# Side-chain substitutions in a minibinder against MutT

The starting design is a 93-residue helical minibinder that sits against MutT, a NUDIX-family 8-oxo-dGTP pyrophosphatase from Bacillales. All structures and binding outcomes here are computed rather than measured.

Target sequence: MKELNKVTAYIIRVKENKYQLLTFLEEGVESFGLQVPGGTLEAGETLEECLVREIYEEARLEDIILNSYLGQISYPLEEKDTIITRHFYQLSVDECEEAFTIVVQSNDEDNGWIYKYRWIDLSPDHFLDLGGKLGRCLNELYRELYKK

Starting design: MVEVDDFIERYGKDFGDNFKQFVREVYAVSPEAVSDIAERLDRELEPGDTPVERRRKVMDAMVEVLGKYGGKAKQLGKKLDKSEDLVESADDN

Folding the sequences together gives this model.
């Protein structure tokens, strides 16, 4: 059984007295739903090093603040004999464009894919629906933001 | 030529809604690729397959058949292969 560790970034800002989450849709595969930055831990790096690297690679953001570790989940990819452990982080940024597009530039098969970023309003009464398992720590995020 | 709704009905039952919509995205690019995938699955699916085995066969057929195409169809196959953990099974809630 192969094991992979992944990081997932909930990047937050406050605008007009509302919390917003940075999300993207991947052009041409919008069926994968709203996503957030993240990726797979590489040999020799810590989870936080991976987090910083993936946020830069996927969103071109550098001036971010790590606020907290929200938790993790583990689940099988039954089709590939693999267990994923996904680690979730809350981060914040003070200045960022309302919308922007990243064209992936890499030496692998991700080259040329297009990530269209938008800030989505969060509400204490309604959970945002993220693709796949990316939303599995939104409850923990909401507790941090809305302090019930 | 296989209609996309028929493909989804026959081969998509073990997957969640995002896979079904992904098939529609593939169909919009190449109806021929969807037909080729269906033809392969008609040969490879077995009545005794478990849901896990069926999902594996469907995913493999999608990735491998699309990989033989060029352009956007090939890109979709590679993206599916790299993003498998975003693909929902029918049991995900």
């Amino acid at each position: 059984m192969k094991e992979l560790n992944k990081v997932t970034a909930y990047i937050i800002r406050v605008k007009e007295n509302k919390y917003q989450l940075l999300t993207f849709l991947e052009e041409g595969v919008e069926s994968f739903g709203l996503q957030v930055p993240g990726g797979t831990l590489e040999a020799g790096e810590t989870l936080e090093e991976c987090l910083v690297r993936e946020i830069y690679e996927e969103a071109r953001l550098e001036d971010i603040i790590l606020n907290s570790y929200l938790g993790q989940i583990s689940y099988p990819l039954e089709e590939k004999d693999t267990i994923i452990t996904r680690h979730f982080y809350q981060l914040s940024v003070d200045e960022c464009e309302e919308a922007f597009t990243i064209v992936v530039q890499s030496n692998d098969e991700d080259n040329g894919w297009i990530y269209k970023y938008r800030w989505i309003d969060l509400s204490p009464d309604h959970f945002l629906d993220l693709g796949g398992k990316l939303g599995r720590c939104l409850n923990e995020l909401y507790r941090e933001l809305y302090k019930k | 030529m296989v209609e996309v709704d028929d493909f989804i009905e026959r081969y998509g039952k073990d997957f969640g809604d995002n896979f079904k919509q992904f098939v529609r995205e593939v169909y919009a690019v190449s109806p021929e690729a969807v037909s080729d995938i269906a033809e392969r699955l008609d040969r490879e699916l077995e009545p005794g397959d478990t849901p896990v085995e069926r999902r594996r066969k469907v995913m493999d057929a999608m990735v491998e058949v699309l990989g033989k195409y060029g352009g956007k169809a090939k890109q979709l196959g590679k993206k599916l292969d790299k993003s498998e953990d975003l693909v929902e099974s029918a049991d995900d809630n």

The binder's second helix lies over target residues Val29 to Phe32, and its fourth meets target Glu78 and Glu79. Its fifth helix also reaches Phe32 and forms salt bridges with both acidic and basic target residues. Each variant is built on the best design so far, and its substitutions are carried forward only if predicted binding improves.

## Proline in place of Leu76

By the model's reckoning, this variant is a far weaker binder than the starting design. Binder Leu76 only grazes target Gly28 and Val29, yet with proline the binder cannot be placed reliably. Proline lacks a backbone amide hydrogen and probably disrupts the fifth helix.

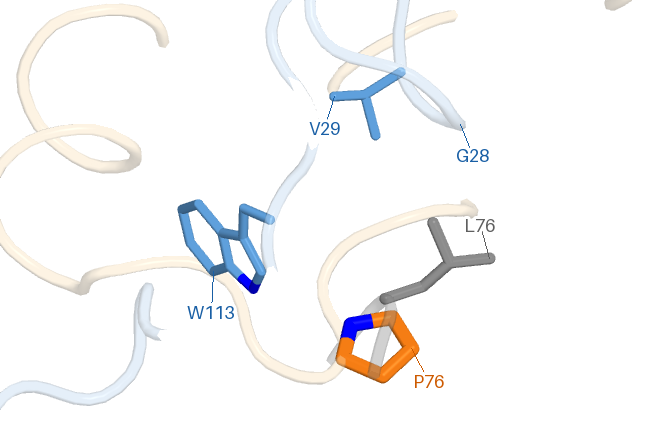
Proline in place of binder Leu76 near target Gly28, Val29 and Trp113, with the old side chain gray, the new orange and target residues blue. Throughout, dashed lines are the polar contacts of just the one model drawn; the text counts only contacts that most of the models share.

## Threonine in place of Phe22 and tyrosine in place of Asp85

Should both substitutions be made, recognition of the target is expected to deteriorate sharply. Binder Phe22 originally rests against target Val29 and Phe32, while binder Asp85 pairs with target Lys6 and Arg86. No dependable complex emerges, and the loss of the ring, the charge or both could be responsible.

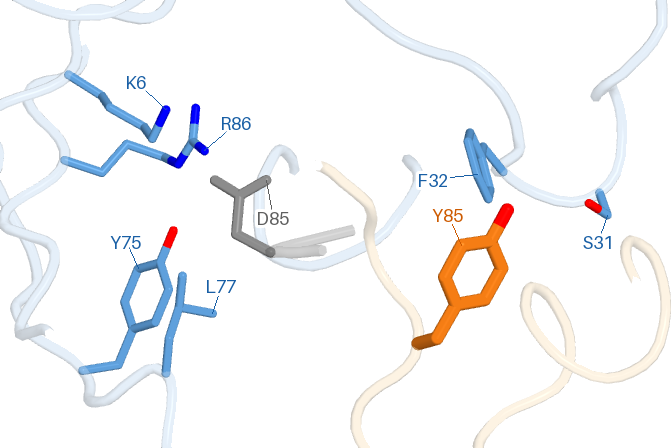
Tyrosine in place of binder Asp85, overlaid on the earlier pose near target Lys6, Tyr75, Leu77 and Arg86.

## Arginine in place of Glu88

The prediction is that this substitution leaves binding about unchanged. Binder Glu88 scarcely reaches target Gly132, whereas arginine forms a salt bridge with target Asp129 and a hydrogen bond to the neighbouring Leu130 backbone. Binder Gln75 also gains a hydrogen bond to target Trp113, but these additions bring no evident benefit.

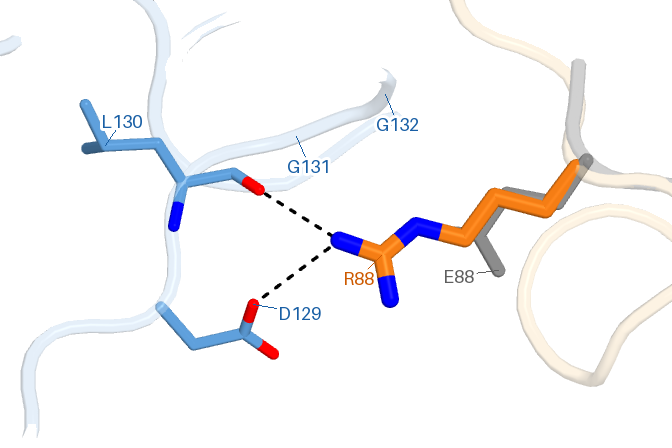
Arginine in place of binder Glu88, beside target Asp129 to Gly132.

## Asparagine in place of Arg55

In summary, this variant is a predicted setback. Binder Arg55 forms a salt bridge with target Glu78, while the shorter, neutral asparagine finds no lasting partner. Losing positive charge beside an acidic patch plausibly accounts for the cost.

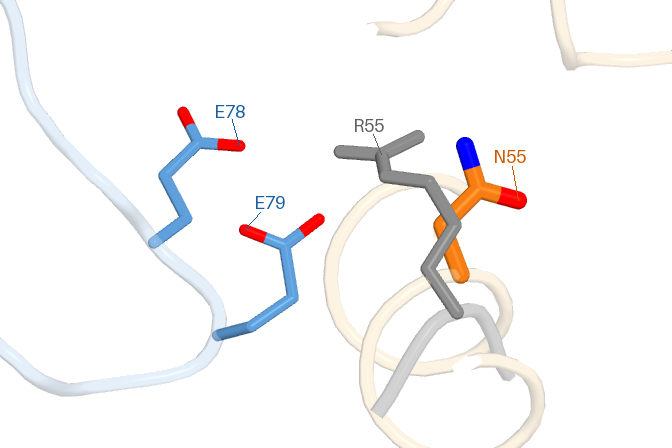
Asparagine in place of binder Arg55, near target Glu78 and Glu79.

## Isoleucine in place of Lys79

Isoleucine here appears highly detrimental to modelled binding. Binder Lys79 lays its chain along target Val29 and Trp113 and pairs its charge with target Glu26 and Asp110. Isoleucine offers hydrocarbon without the reach or charge, which may be why the variant has no convincing placement.

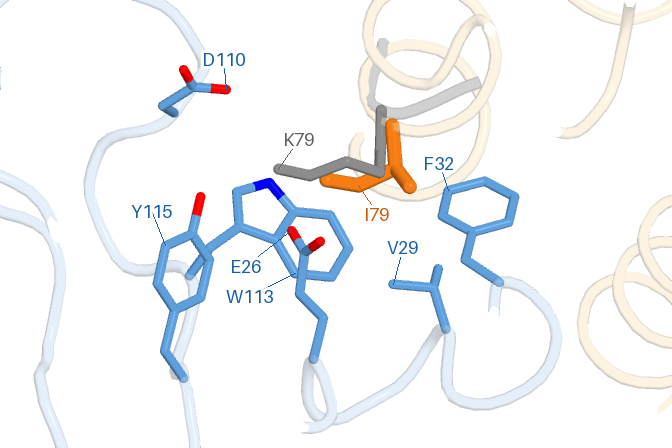
Isoleucine in place of binder Lys79, overlaid on the earlier pose near target Glu26, Val29, Asp110 and Trp113.

## Asparagine in place of Phe22 and tyrosine in place of Val87

The model rates this variant a far weaker binder than the best design so far. A small polar group replaces the ring covering target Val29 and Phe32, and a bulky ring replaces a valine that just brushes Phe32. The binding arrangement becomes uncertain, and the two effects cannot be separated.

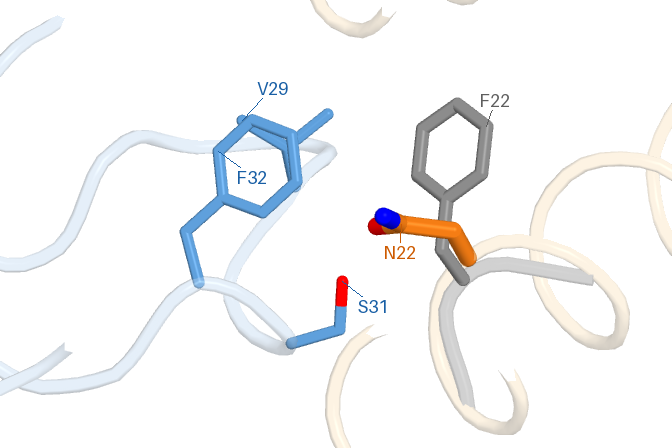
Asparagine in place of binder Phe22, overlaid on the earlier pose near target Val29, Ser31 and Phe32.

## Asparagine in place of Gln21

With this substitution, recognition is expected to continue essentially unaltered. Binder Gln21 leans on target Ser31, which the shorter amide hardly reaches, suggesting that this contact contributes little.

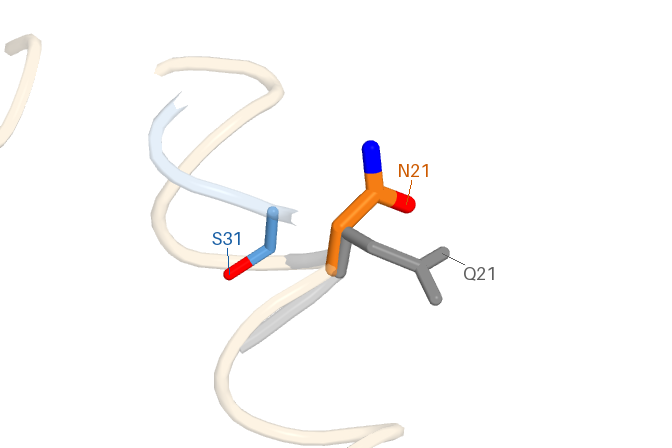
Asparagine in place of binder Gln21, beside target Ser31.

## Proline in place of Glu88

The expectation is that this substitution weakens binding. Proline gives up only a marginal contact with target Gly132, but binder Glu25 also loses its packing and backbone hydrogen bond with target Ser31. Since arginine is tolerated here, distortion of the helix is a likelier cause than loss of glutamate.

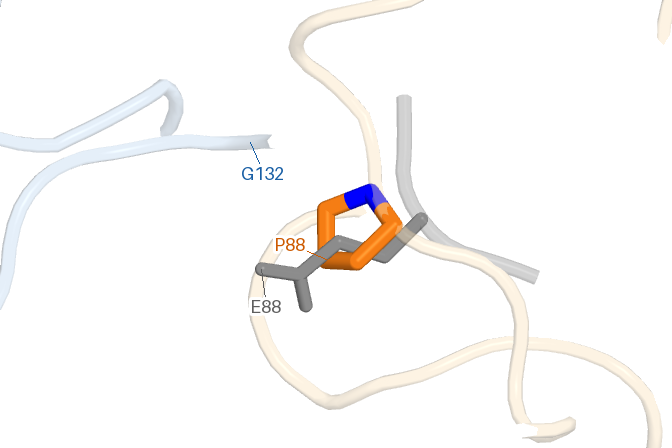
Proline in place of binder Glu88, near target Gly132.

## Glycine in place of Asn93

The computed verdict on this substitution is a setback. Neither residue holds a steady contact with the target from the binder's C-terminus. Elsewhere, binder Val52 leaves target Glu78 and binder Val87 meets target Phe32, but the contacts offer no clear explanation.

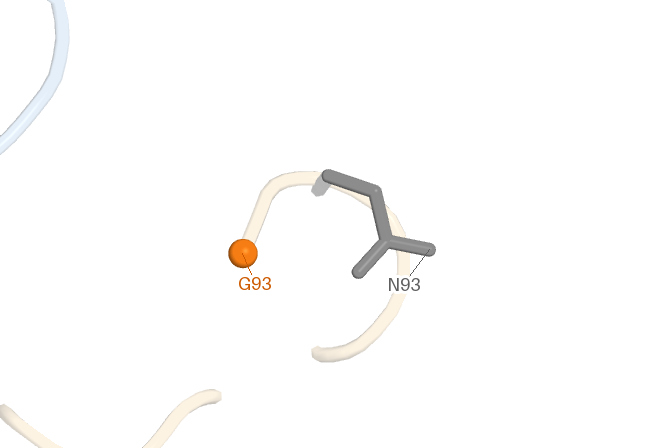
Glycine in place of binder Asn93, with no target residue close enough to draw.

## Threonine in place of Leu86 and glutamate in place of Asn93

This pair appears severely detrimental to predicted binding. Binder Leu86 originally nestles against target Phe32 and Leu134, and the variant yields no trustworthy complex. The smaller, more polar threonine may serve that hydrophobic patch poorly, although the terminal substitution could also contribute.

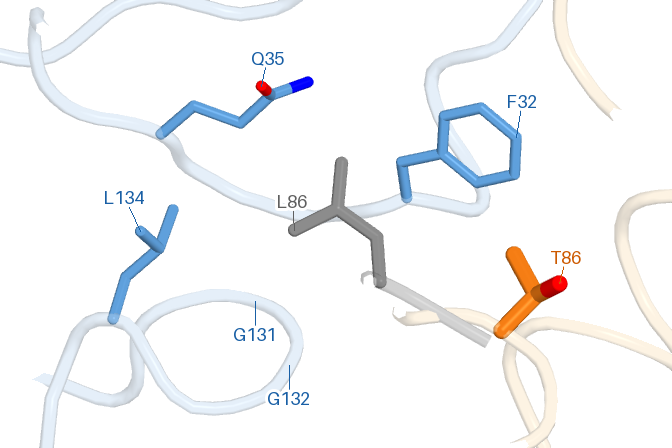
Threonine in place of binder Leu86, overlaid on the earlier pose near target Phe32, Gln35 and Leu134.

## Asparagine in place of Ser83

By the model's reckoning, this variant binds more strongly than the starting design, and it becomes the best design so far. Asparagine keeps serine's contact with target Phe32 and adds a hydrogen bond to target Glu26, so its longer polar side chain may be the advantage. The bond from binder Gln75 to target Trp113 also appears, as it does without benefit in the Arg88 variant.

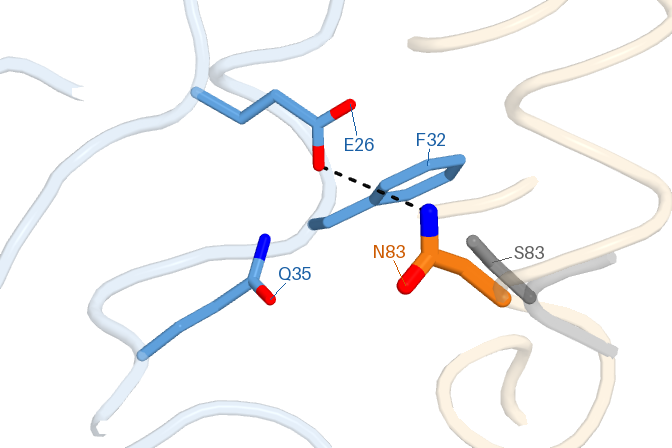
Asparagine in place of binder Ser83, near target Glu26, Phe32 and Gln35.

## Lysine in place of Arg56

Should this substitution be added, recognition is predicted to improve, so Lys56 is carried forward with Asn83. Lysine, like arginine, lies against target Glu79 and keeps a positive charge nearby. Binder Arg55 loses its salt bridge with target Glu78, however, and the contacts leave the gain unexplained.

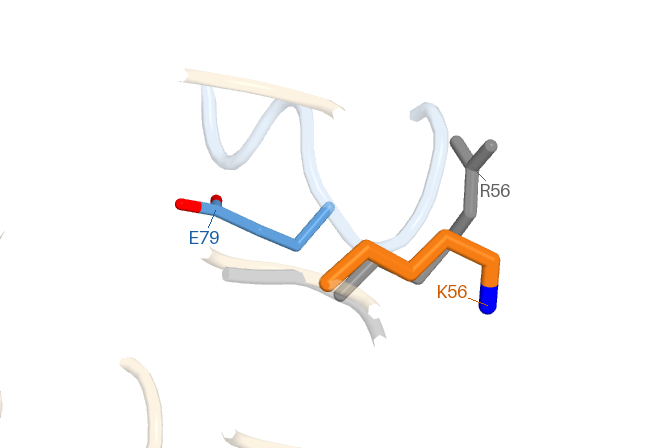
Lysine in place of binder Arg56, beside target Glu79.

## Tyrosine in place of Glu84 and valine in place of Asp85

The prediction is that this pair greatly weakens binding. Binder Tyr84 spreads over target Leu77, Glu79 and Lys80 but forfeits glutamate's salt bridge to Lys80. Binder Val85 touches target Lys133, giving up aspartate's salt bridge to target Arg86 and its hydrogen bond to target Tyr75. The new packing seemingly cannot replace these polar links, though either substitution could be at fault.

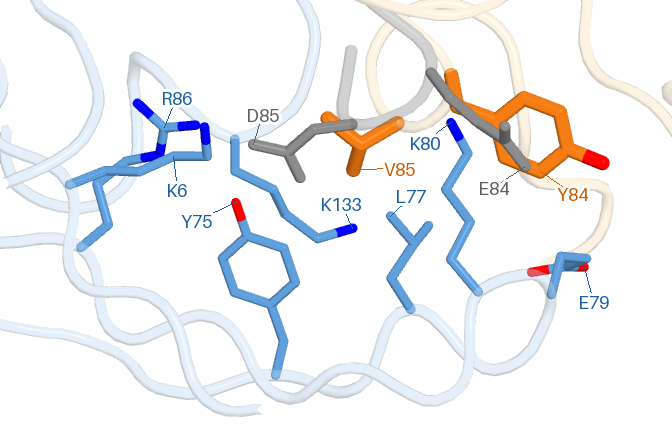
Tyrosine in place of binder Glu84 and valine in place of Asp85, near target Tyr75, Leu77, Glu79, Lys80, Arg86 and Lys133.

## Valine in place of Asp85

Taken alone, this substitution amounts to a large predicted setback. The bonds to target Tyr75 and Arg86 vanish again, and valine settles against target Phe32, Gly131 and Gly132 in a rearranged interface. Valine thus suffices for a heavy loss, suggesting that the carboxylate holds the fifth helix in register.

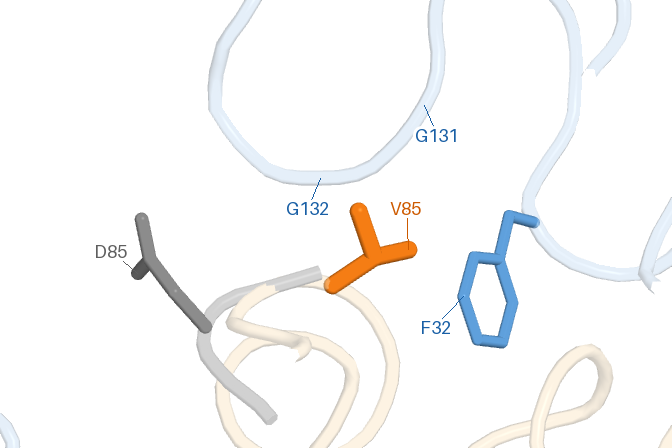
Valine in place of binder Asp85 near target Phe32, Gly131 and Gly132, with the old binder overlaid on the new pose.

## Isoleucine in place of Val87 and leucine in place of Glu88

Together these substitutions appear highly beneficial to modelled binding, and both are kept. Binder Ile87 presses against target Phe32, which valine only skims, and binder Leu88 meets target Glu79. Binder Ser89 gains contact with target Tyr75, and binder Glu84 no longer sits near the like charge of target Glu79, although binder Asp81 loses its salt bridge to target Lys80. Fuller packing and less repulsion may explain the gain, but neither substitution can be credited alone.

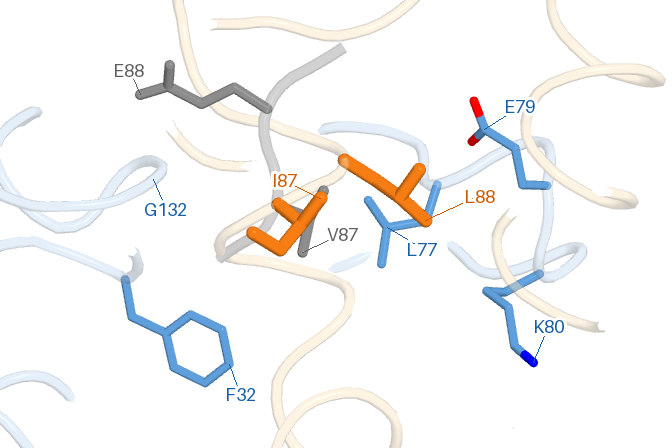
Isoleucine in place of binder Val87 and leucine in place of Glu88, near target Phe32, Glu79 and Gly132.

## The resulting design

The best design overall combines Lys56, Asn83, Ile87 and Leu88. Its interface is modelled with confidence, and its predicted binding is far better than that of the starting design.

Final design: MVEVDDFIERYGKDFGDNFKQFVREVYAVSPEAVSDIAERLDRELEPGDTPVERRKKVMDAMVEVLGKYGGKAKQLGKKLDKNEDLILSADDN

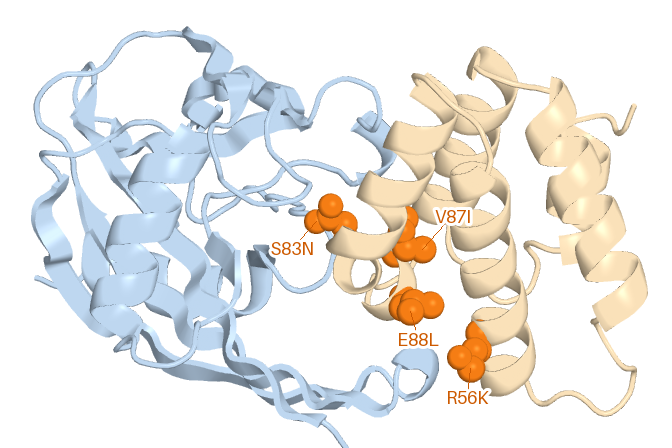
The final complex, with the target pale blue, the binder pale orange and side chains that differ from the start as orange spheres.

The predictions favor hydrophobic cover around target Val29, Phe32 and Leu134, supplied by binder Phe22, Leu86 and Ile87, with Leu88 against target Glu79. The evidence for these side chains comes from paired substitutions. Single substitutions support a long, positive residue at binder position 79, beside target Glu26 and Trp113, and a carboxylate at 85, facing target Tyr75 and Arg86. They also favor binder Arg55 and Lys56 beside target Glu78 and Glu79, and asparagine at 83, although its hydrogen bond to target Glu26 is absent from the final model.

The same predictions argue against proline in the fifth helix, glycine at the C-terminus, and branched hydrophobic residues in place of binder Lys79 or Asp85. The favored binder keeps those charged anchors while packing closely around target Phe32.